# Varying an antibody Fv against a superoxide dismutase maturation protease

A tryptophan at the start of a short helix is the most distinctive residue of this site on the nickel-type superoxide dismutase maturation protease from Cyanophyceae. The helix is largely hydrophobic, and a charged loop leads into it. All structures and binding effects described here are computed, not measured.

Target sequence: MKLRLKLRRDWKEIGLWTLGKRWRFRVTGNSMLPTLHSGEDVLVCPIPRTVKIFPGEIIICRHPQRPSIRLVKRVTEAFYDGSCYVLSDNECEGSDSRSFGVVARELIIGKVTSRLI

Starting antibody Fv: VH: EVQLVQSGAEVKKPGSSVKVSCKASGGSFRTGVFSWVRQAPGQGLEWMGAIFVYVGATLYAQKFQGRVTITADESTSTAYMELSSLRSEDTAVYYCARVSLFSFAALYWGQGTLVTVSS VL: NFMLTQPHSVSESPGKTVTISCTRSSGSFSRDDVQWYQQRPGSAPTTVIYEGNKRPSGVPDRFSGSIDSSSNSASLTISGLKTEDEADYYCQSIDDDDFTLVFGGGTKLTVL

Here is the predicted structure of the unmutated complex.
């Protein structure tokens, strides 16, 4: 079973972006197909350390072994220490927790809240 | 107090384009959201689209997608709406409005710009 | 997608109360997403109610807005009618799914 929250265009999120409460992230690569396409922009909300992350959410995180690389992935498990097991929506793209394990909380930089298309 | 002053009336030929300006004064232009609404003679109000000035995001009504372009110039505090491939049914008064961020309530309206498309 | 239906015209005498309805064809009015605009002949629209029941500065309190979820309609109520209230009135809401502003067809208010 796969739990997938749908991302959609949300004009209220554009308003939050105008207020500085969101930031724009450009998706690169094909790992989130068919949900997100390369070149597509999404809006991202910072996640305070006290805020819980839930399975099904899409996050922006740093690669655990190459922290200069930012990834967009879907959370499949969230643990008490704030770490997450994350997968690509594109089943053919295995550069996710299947290869690098759980993502520590300090590497999670935001939650994708909407798409701009 | 926000005031919106639009450009003057225009007469256009079918197939051409029109670009209507909306100069804002008062309030912060950069944080503004500007909506465009038209009204054909004897008809109601019809939403065309909007721009969030600071982030440069635009929203277009599906009917006008591909024919309308909405822009803003922070240096002159002016929003613009350009409608291309004009037809006689595009004859209307075109209004700009400054809208609230989340409800899109049009709290300030421009005076309107009559665009006449004559064959 | 949804439509907003208003009566084409309403009339009432000075000093009386009129209510203009705005019925949503599908889905429900969510919370405070209804605006009401007044347009006098030859003039640009002005806002008399926003976010369901709020009045902009300068709009008298005889203008009020409400939402009735049982009939899926919004209402603009104008009490103490004055001849200057004679105008066209438009309701407006937002289609969240397609993001578009939807206007009602307008109601001509005549004050006799």
């Amino acid at each position: 079973m796969k739990l997938r929250l749908k991302l959609r265009r949300d004009w209220k999120e554009i308003g939050l972006w105008t207020l500085g409460k969101r930031w724009r992230f450009r998706v690169t690569g094909n790992s989130m197909l068919p949900t997100l396409h390369s070149g597509e922009d999404v809006l991202v909300c910072p996640i305070p350390r006290t805020v819980k992350i839930f399975p099904g959410e899409i996050i922006i995180c740093r690669h655990p072994q190459r922290p200069s690389i930012r990834l967009v992935k879907r959370v499949t498990e969230a643990f008490y220490d704030g770490s997450c097991y994350v997968l690509s929506d594109n089943e053919c793209e295995g550069s996710d927790s299947r290869s690098f394990g759980v993502v520590a909380r300090e590497l999670i930089i935001g939650k994708v809240t909407s798409r701009l298309i | 107090e926000v005031q919106l002053v639009q450009s003057g009336a225009e007469v256009k030929k079918p197939g051409s384009s029109v670009k209507v300006s909306c100069k804002a004064s008062g309030g912060s232009f950069r944080t503004g959201v500007f909506s465009w609404v038209r009204q054909a003679p004897g008809q109601g109000l019809e939403w065309m689209g909007a721009i969030f000035v600071y982030v440069g995001a635009t929203l277009y009504a599906q009917k006008f997608q591909g024919r309308v372009t909405i822009t803003a110039d922070e240096s002159t505090s002016t929003a613009y709406m350009e409608l291309s491939s004009l037809r006689s049914e595009d004859t209307a008064v075109y209004y700009c409005a400054r809208v609230s961020l989340f409800s899109f309530a049009a709290l300030y309206w421009g005076q309107g710009t009559l665009v006449t498309v004559s064959s | 997608n949804f439509m907003l239906t208003q009566p084409h015209s309403v009339s009432e005498s000075p000093g009386k109360t009129v209510t203009i309805s705005c019925t949503r064809s599908s889905g429900s009015f969510s919370r405070d997403d209804v605006q009401w605009y007044q347009q006098r002949p030859g003039s640009a629209p002005t806002t008399v109610i926003y976010e369901g029941n709020k009045r902009p500065s300068g709009v008298p309190d005889r203008f009020s807005g409400s939402i009735d979820s049982s009939s899926n309609s919004a209402s603009l109520t104008i009490s103490g009618l004055k001849t200057e209230d004679e105008a066209d009135y438009y309701c407006q809401s937002i289609d969240d799914d397609d993001f578009t502003l939807v206007f009602g067809g307008g109601t001509k208010l005549t004050v006799l």

Residues are numbered sequentially along each chain, not by an antibody convention. In the starting design, the heavy and light CDR3 loops meet at target Trp11. Heavy CDR3 continues along the helix to Leu19, while heavy CDR2 covers target Ile14, Trp17 and Thr18. Each variant is made from the best design so far, called the baseline, and compared with it.

## 1. Heavy Ser103Asn + light Asp96Phe

Heavy Ser103, in CDR3, has no lasting contact with the target, while light Asp96, in the other CDR3, hydrogen-bonds to target Trp11. The variant scores below the baseline and is set aside.

The antibody cannot be placed reliably, so its new contacts are unknown. Phenylalanine cannot make the aspartate's hydrogen bond, which may matter, but either mutation could be responsible.

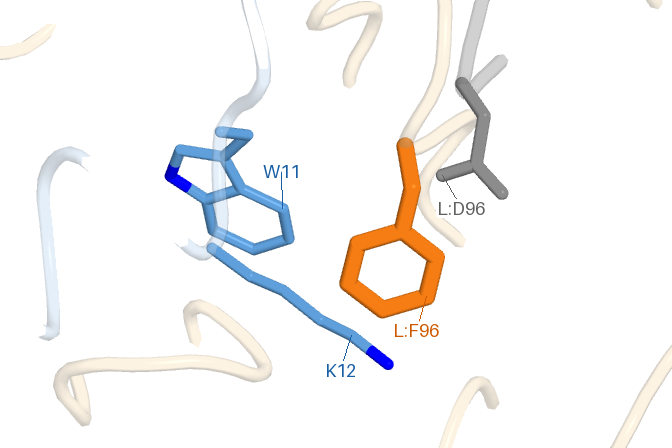
Light Asp96Phe is shown near target Trp11 and Lys12, with the old side chain gray, the new one orange and target residues blue. Throughout, dashed lines are the polar contacts of just the one model drawn; the text counts only contacts that most of the models share.

## 2. Heavy Phe102Leu + light Ile94Tyr

Heavy Phe102 lies across target Lys12, Gly15, Leu16 and Leu19, and light Ile94 rests against target Trp11. Together these CDR3 mutations give a poorer predicted binder, and the baseline stays.

No trustworthy arrangement of the complex emerges. Leucine may cover less of the helix, or tyrosine may crowd the tryptophan; this variant cannot separate the two.

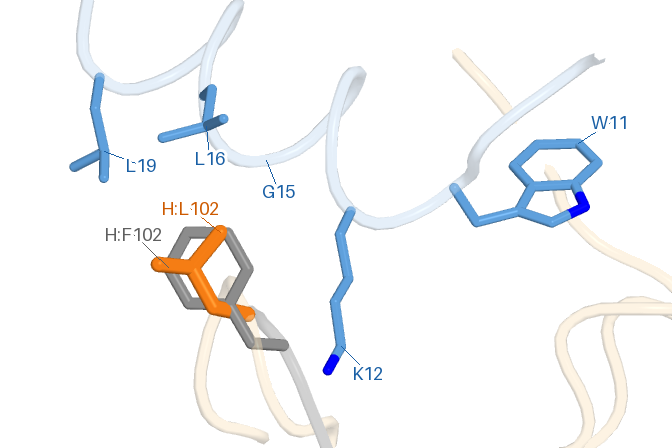
Heavy Phe102Leu is shown with target Trp11, Lys12, Gly15, Leu16 and Leu19.

## 3. Heavy Val55Glu

Heavy Val55, in CDR2, sits against target Trp17. With glutamate here, the design is expected to be a much weaker binder and is dropped.

The modelled complex is too uncertain to show contacts. A likely cause is that a carboxylate is costly to remove from water and makes a poor substitute for a compact nonpolar group beside an indole ring.

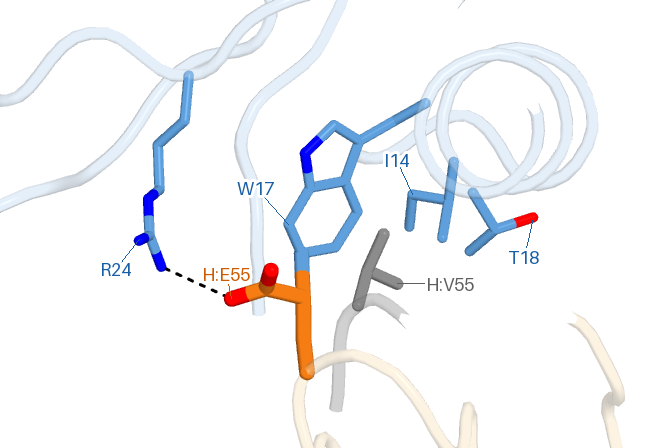
Heavy Val55Glu is shown with target Ile14, Trp17, Thr18 and Arg24.

## 4. Heavy Phe102Trp + light Ile94Val

This variant enlarges the heavy-chain ring that touches target Lys12, Gly15, Leu16 and Leu19, and shortens the light-chain isoleucine beside target Trp11. It scores far below the baseline, which remains the starting design.

Again the binding geometry is unresolved. Tryptophan might be too bulky against the helix, and valine might leave a gap beside target Trp11, but neither is tested alone.

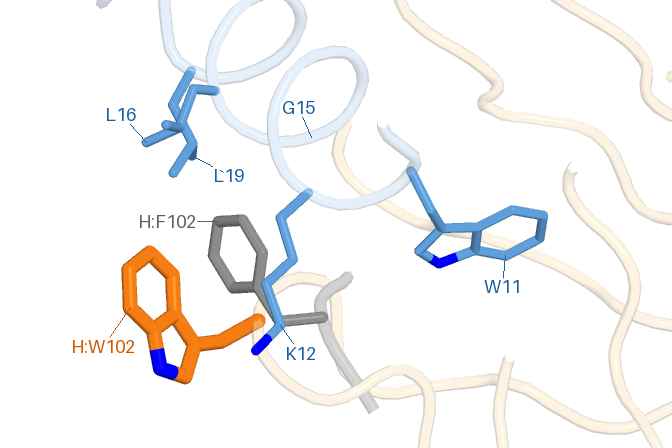
Heavy Phe102Trp appears beside target Trp11, Lys12, Gly15, Leu16 and Leu19.

## 5. Heavy Ala57Tyr

Heavy Ala57, in CDR2, reaches only target Ile14. The tyrosine variant is a far better predicted binder and becomes the baseline.

Heavy Tyr57 keeps that contact, extends to target Trp17 and Leu116, and hydrogen-bonds to the Leu116 backbone. Elsewhere, heavy Thr31 now meets target Thr18, heavy Leu59 meets target Trp11, and light Phe99 meets target Arg9. The ring probably fills hydrophobic space that alanine leaves empty, bridging the helix and the target's C-terminal segment.

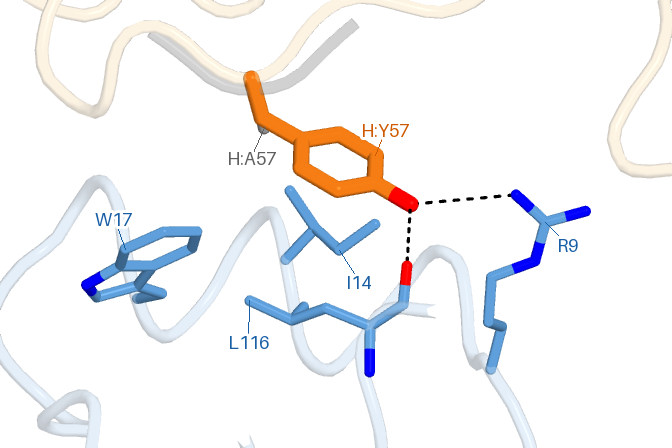
Heavy Ala57Tyr is shown with target Arg9, Ile14, Trp17 and Leu116.

## 6. Heavy Val55Asn + light Phe99Val

Heavy Val55 touches target Trp17, while light Phe99, in CDR3, spans target Arg9, Asp10, Trp11 and Ile14. The pair yields a much poorer predicted binder and is not kept.

There is no dependable model of the new contacts. Asparagine, like glutamate earlier, puts a polar group where valine met the tryptophan, and valine at light 99 may be too short to span the loop. Either change, or both, could explain the drop.

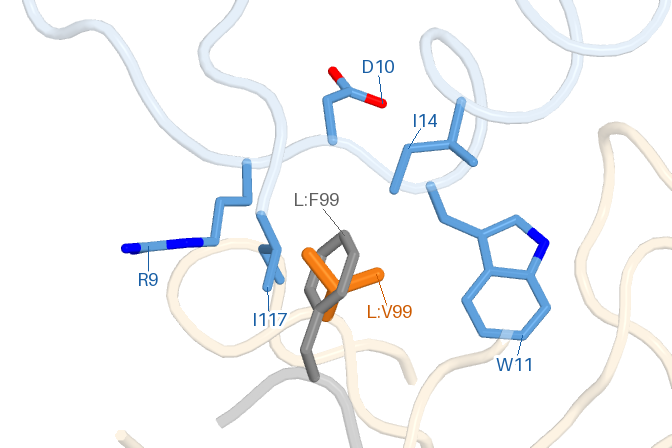
Light Phe99Val is shown with target Arg9, Asp10, Trp11, Ile14 and Ile117.

## 7. Heavy Tyr54Arg + light Phe99Gln

Heavy Tyr54, in CDR2, leans on target Thr18, and light Phe99 covers target Arg9, Asp10, Trp11 and Ile14. Replacing both rings with flexible polar side chains gives a variant that scores above the baseline, so both mutations carry forward.

Heavy Arg54 still touches target Thr18 and adds a hydrogen bond to its backbone. Light Gln99 gives up target Ile14 but keeps the other contacts and hydrogen-bonds to the Trp11 backbone. Heavy Val33, Phe52 and Tyr57 gain contact with target Trp11, Gly15 and Arg9 respectively, while heavy Thr31 draws back from target Thr18. Helix ends expose unpaired backbone groups, which may explain why polar partners suit these spots, though the gain cannot be assigned to either mutation.

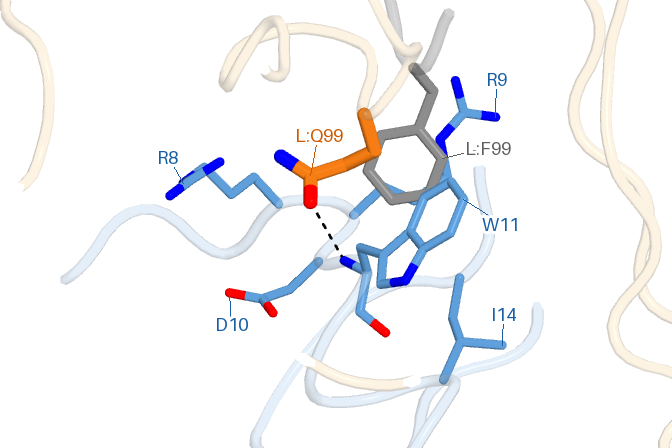
Light Phe99Gln appears with target Arg8, Arg9, Asp10, Trp11 and Ile14.

## 8. Heavy Ser100Met

Heavy Ser100, in CDR3, only grazes target Trp11. The methionine variant is expected to be a weaker binder, so serine stays.

Methionine finds no stable contact with the target. Target Trp11 loses its contacts with heavy Val33 and Phe52 and its hydrogen bond to the heavy Leu101 backbone, although light Asp97 gains a salt bridge with target Arg8. The larger side chain seems to disturb the tryptophan's pocket indirectly.

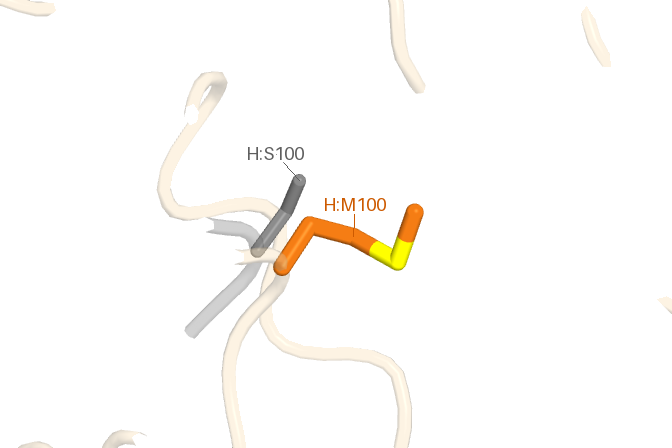
Heavy Ser100Met is shown with no target residue near enough to be drawn.

## 9. Heavy Phe104Pro

Heavy Phe104, also in CDR3, contacts target Trp11 and Lys12. Proline makes the design a better predicted binder, and this variant becomes the baseline.

Heavy Pro104 touches only target Trp11, which now hydrogen-bonds to the backbones of heavy Ser100 and Ser103 while losing contact with light Leu101. Heavy Tyr57 trades simple contact with target Arg9 for a hydrogen bond. Proline restricts backbone motion, so it may hold the loop in a shape that presents its main chain to the tryptophan.

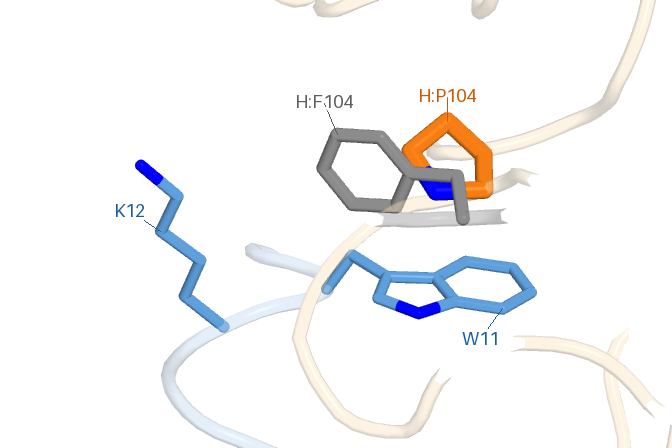
Heavy Phe104Pro is shown beside target Trp11 and Lys12.

## 10. Heavy Tyr57Phe + heavy Leu101Tyr

Heavy Tyr57 touches target Ile14, Trp17 and Leu116 and hydrogen-bonds to Arg9 and the Leu116 backbone. Heavy Leu101, in CDR3, covers target Gly15, Thr18 and Leu19, and its backbone bonds to Trp11. The variant scores below the baseline and is discarded.

Heavy Phe57 keeps the same neighbors but lacks the hydrogen bonds. Heavy Tyr101 retains only target Gly15 and Leu19, and heavy Phe102 loses target Gly15 and Leu16. New contacts from heavy Ala50 to target Trp11 and from heavy Arg54 to the target Trp17 backbone apparently do not compensate. The missing hydroxyl and the added bulk in CDR3 are both plausible causes.

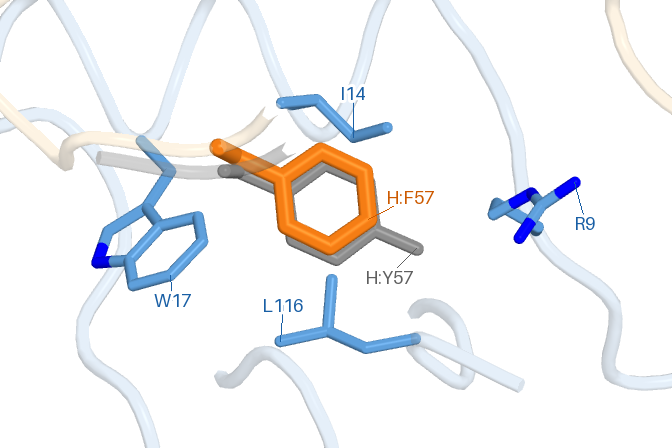
Heavy Tyr57Phe appears with target Arg9, Ile14, Trp17 and Leu116.

## 11. Heavy Phe102Leu

Heavy Phe102, lying over target Lys12, Gly15, Leu16 and Leu19, now changes alone. The variant scores about level with the baseline, which keeps phenylalanine.

Leucine holds all those contacts except target Leu19, and heavy Tyr57 loses its hydrogen bond to target Arg9. A nonaromatic hydrophobic side chain appears sufficient here. This points toward light Ile94Tyr as the liability in variant 2, although the baseline has since changed.

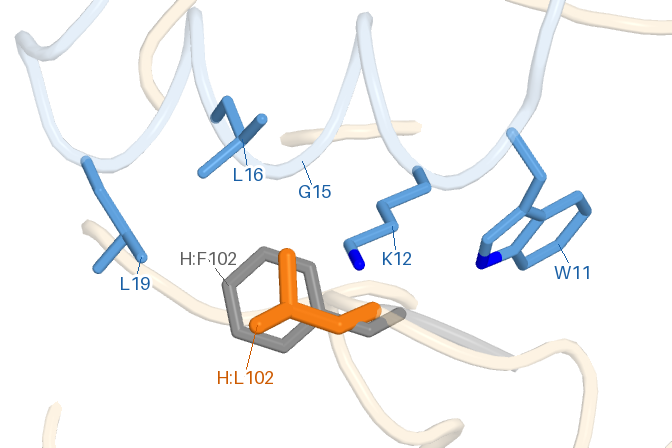
Heavy Phe102Leu is drawn with target Trp11, Lys12, Gly15, Leu16 and Leu19.

## 12. Light Gln99Tyr

Light Gln99 lies along target Arg9, Asp10 and Trp11, hydrogen-bonding to the backbones of Arg9 and Trp11. Tyrosine gives a comparable predicted binder, and glutamine is retained.

Light Tyr99 touches the same residues and bonds to the backbones of target Asp10 and Trp11. Heavy Thr31 gains contact with target Leu19 and light Leu101 with target Trp11, while heavy Phe52 loses target Gly15 and heavy Tyr57 its bond to target Arg9. Glutamine and tyrosine both combine reach with a polar tip, which probably explains the tie.

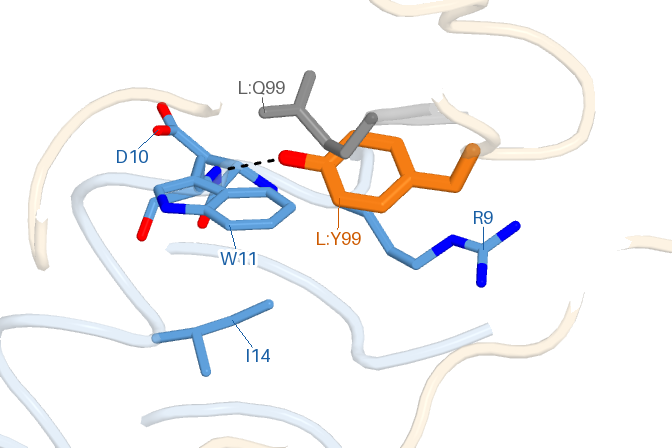
Light Gln99Tyr is shown with target Arg9, Asp10, Trp11 and Ile14.

## 13. Heavy Val55Ile + light Asp32Glu

Heavy Val55 rests on target Trp17, whereas light Asp32, in CDR1, makes no persistent target contact. With each side chain one carbon larger, the variant is expected to be a weaker binder and is not adopted.

Heavy Ile55 touches target Thr18 as well as Trp17, and light Glu32 remains unengaged. These contacts do not explain the decline, and neither mutation is isolated.

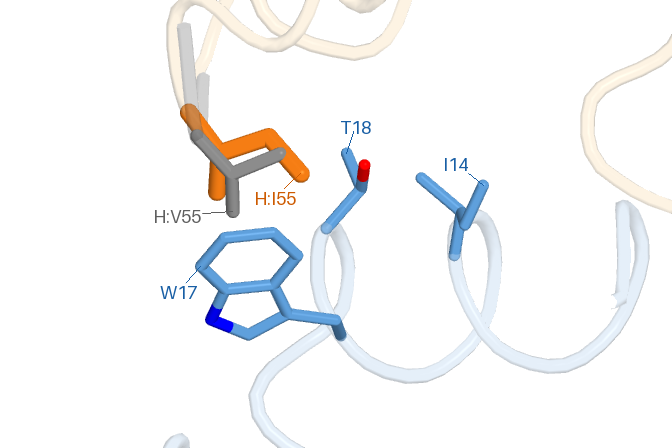
Heavy Val55Ile appears with target Ile14, Trp17 and Thr18.

## 14. Heavy Thr31Leu

Heavy Thr31, in CDR1, brushes target Thr18 and Leu19. The leucine variant scores about the same as the baseline, which is unchanged.

Leucine makes fuller contact with both residues. Extra contact at this edge of the site seems to add little.

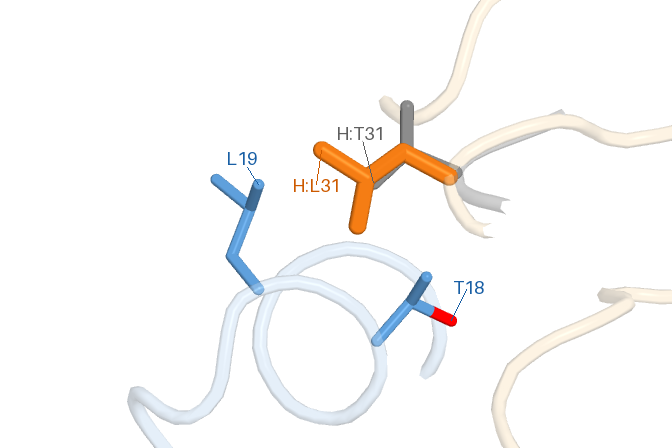
Heavy Thr31Leu is shown beside target Thr18 and Leu19.

## The resulting design and what the target favors

Variant 9 is the best overall and a far better predicted binder than the start. It carries heavy Tyr54Arg + heavy Ala57Tyr + heavy Phe104Pro + light Phe99Gln.

Final sequence: VH: EVQLVQSGAEVKKPGSSVKVSCKASGGSFRTGVFSWVRQAPGQGLEWMGAIFVRVGYTLYAQKFQGRVTITADESTSTAYMELSSLRSEDTAVYYCARVSLFSPAALYWGQGTLVTVSS VL: NFMLTQPHSVSESPGKTVTISCTRSSGSFSRDDVQWYQQRPGSAPTTVIYEGNKRPSGVPDRFSGSIDSSSNSASLTISGLKTEDEADYYCQSIDDDDQTLVFGGGTKLTVL

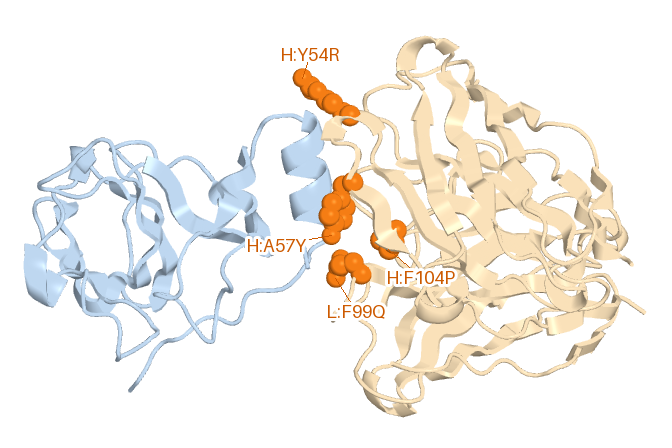
The whole final complex is shown with the target pale blue, the binder pale orange and the side chains that differ from the start as orange spheres.

The predictions favor a close enclosure of target Trp11. Heavy Val33, Phe52, Leu59, Val99 and Pro104 and light Ile94 supply nonpolar walls, and the heavy CDR3 backbone supplies hydrogen bonds. In that loop, proline is preferred to phenylalanine at 104, and serine to methionine at 100.

Along the helix, they favor hydrophobic side chains of fitting size: tyrosine at heavy 57, the clearest single gain, with valine at heavy 55, leucine at heavy 101 and phenylalanine or leucine at heavy 102. At the helix ends, they favor long side chains that can hydrogen-bond to the target backbone, as in the pairing of arginine at heavy 54 with glutamine or tyrosine at light 99.

They argue most directly against a negative charge at heavy 55, beside target Trp17. Larger rings at heavy 101 or 102, loss of the heavy Tyr57 hydroxyl and replacement of light Ile94 or Asp96 also look unfavorable, though that evidence comes only from paired mutations.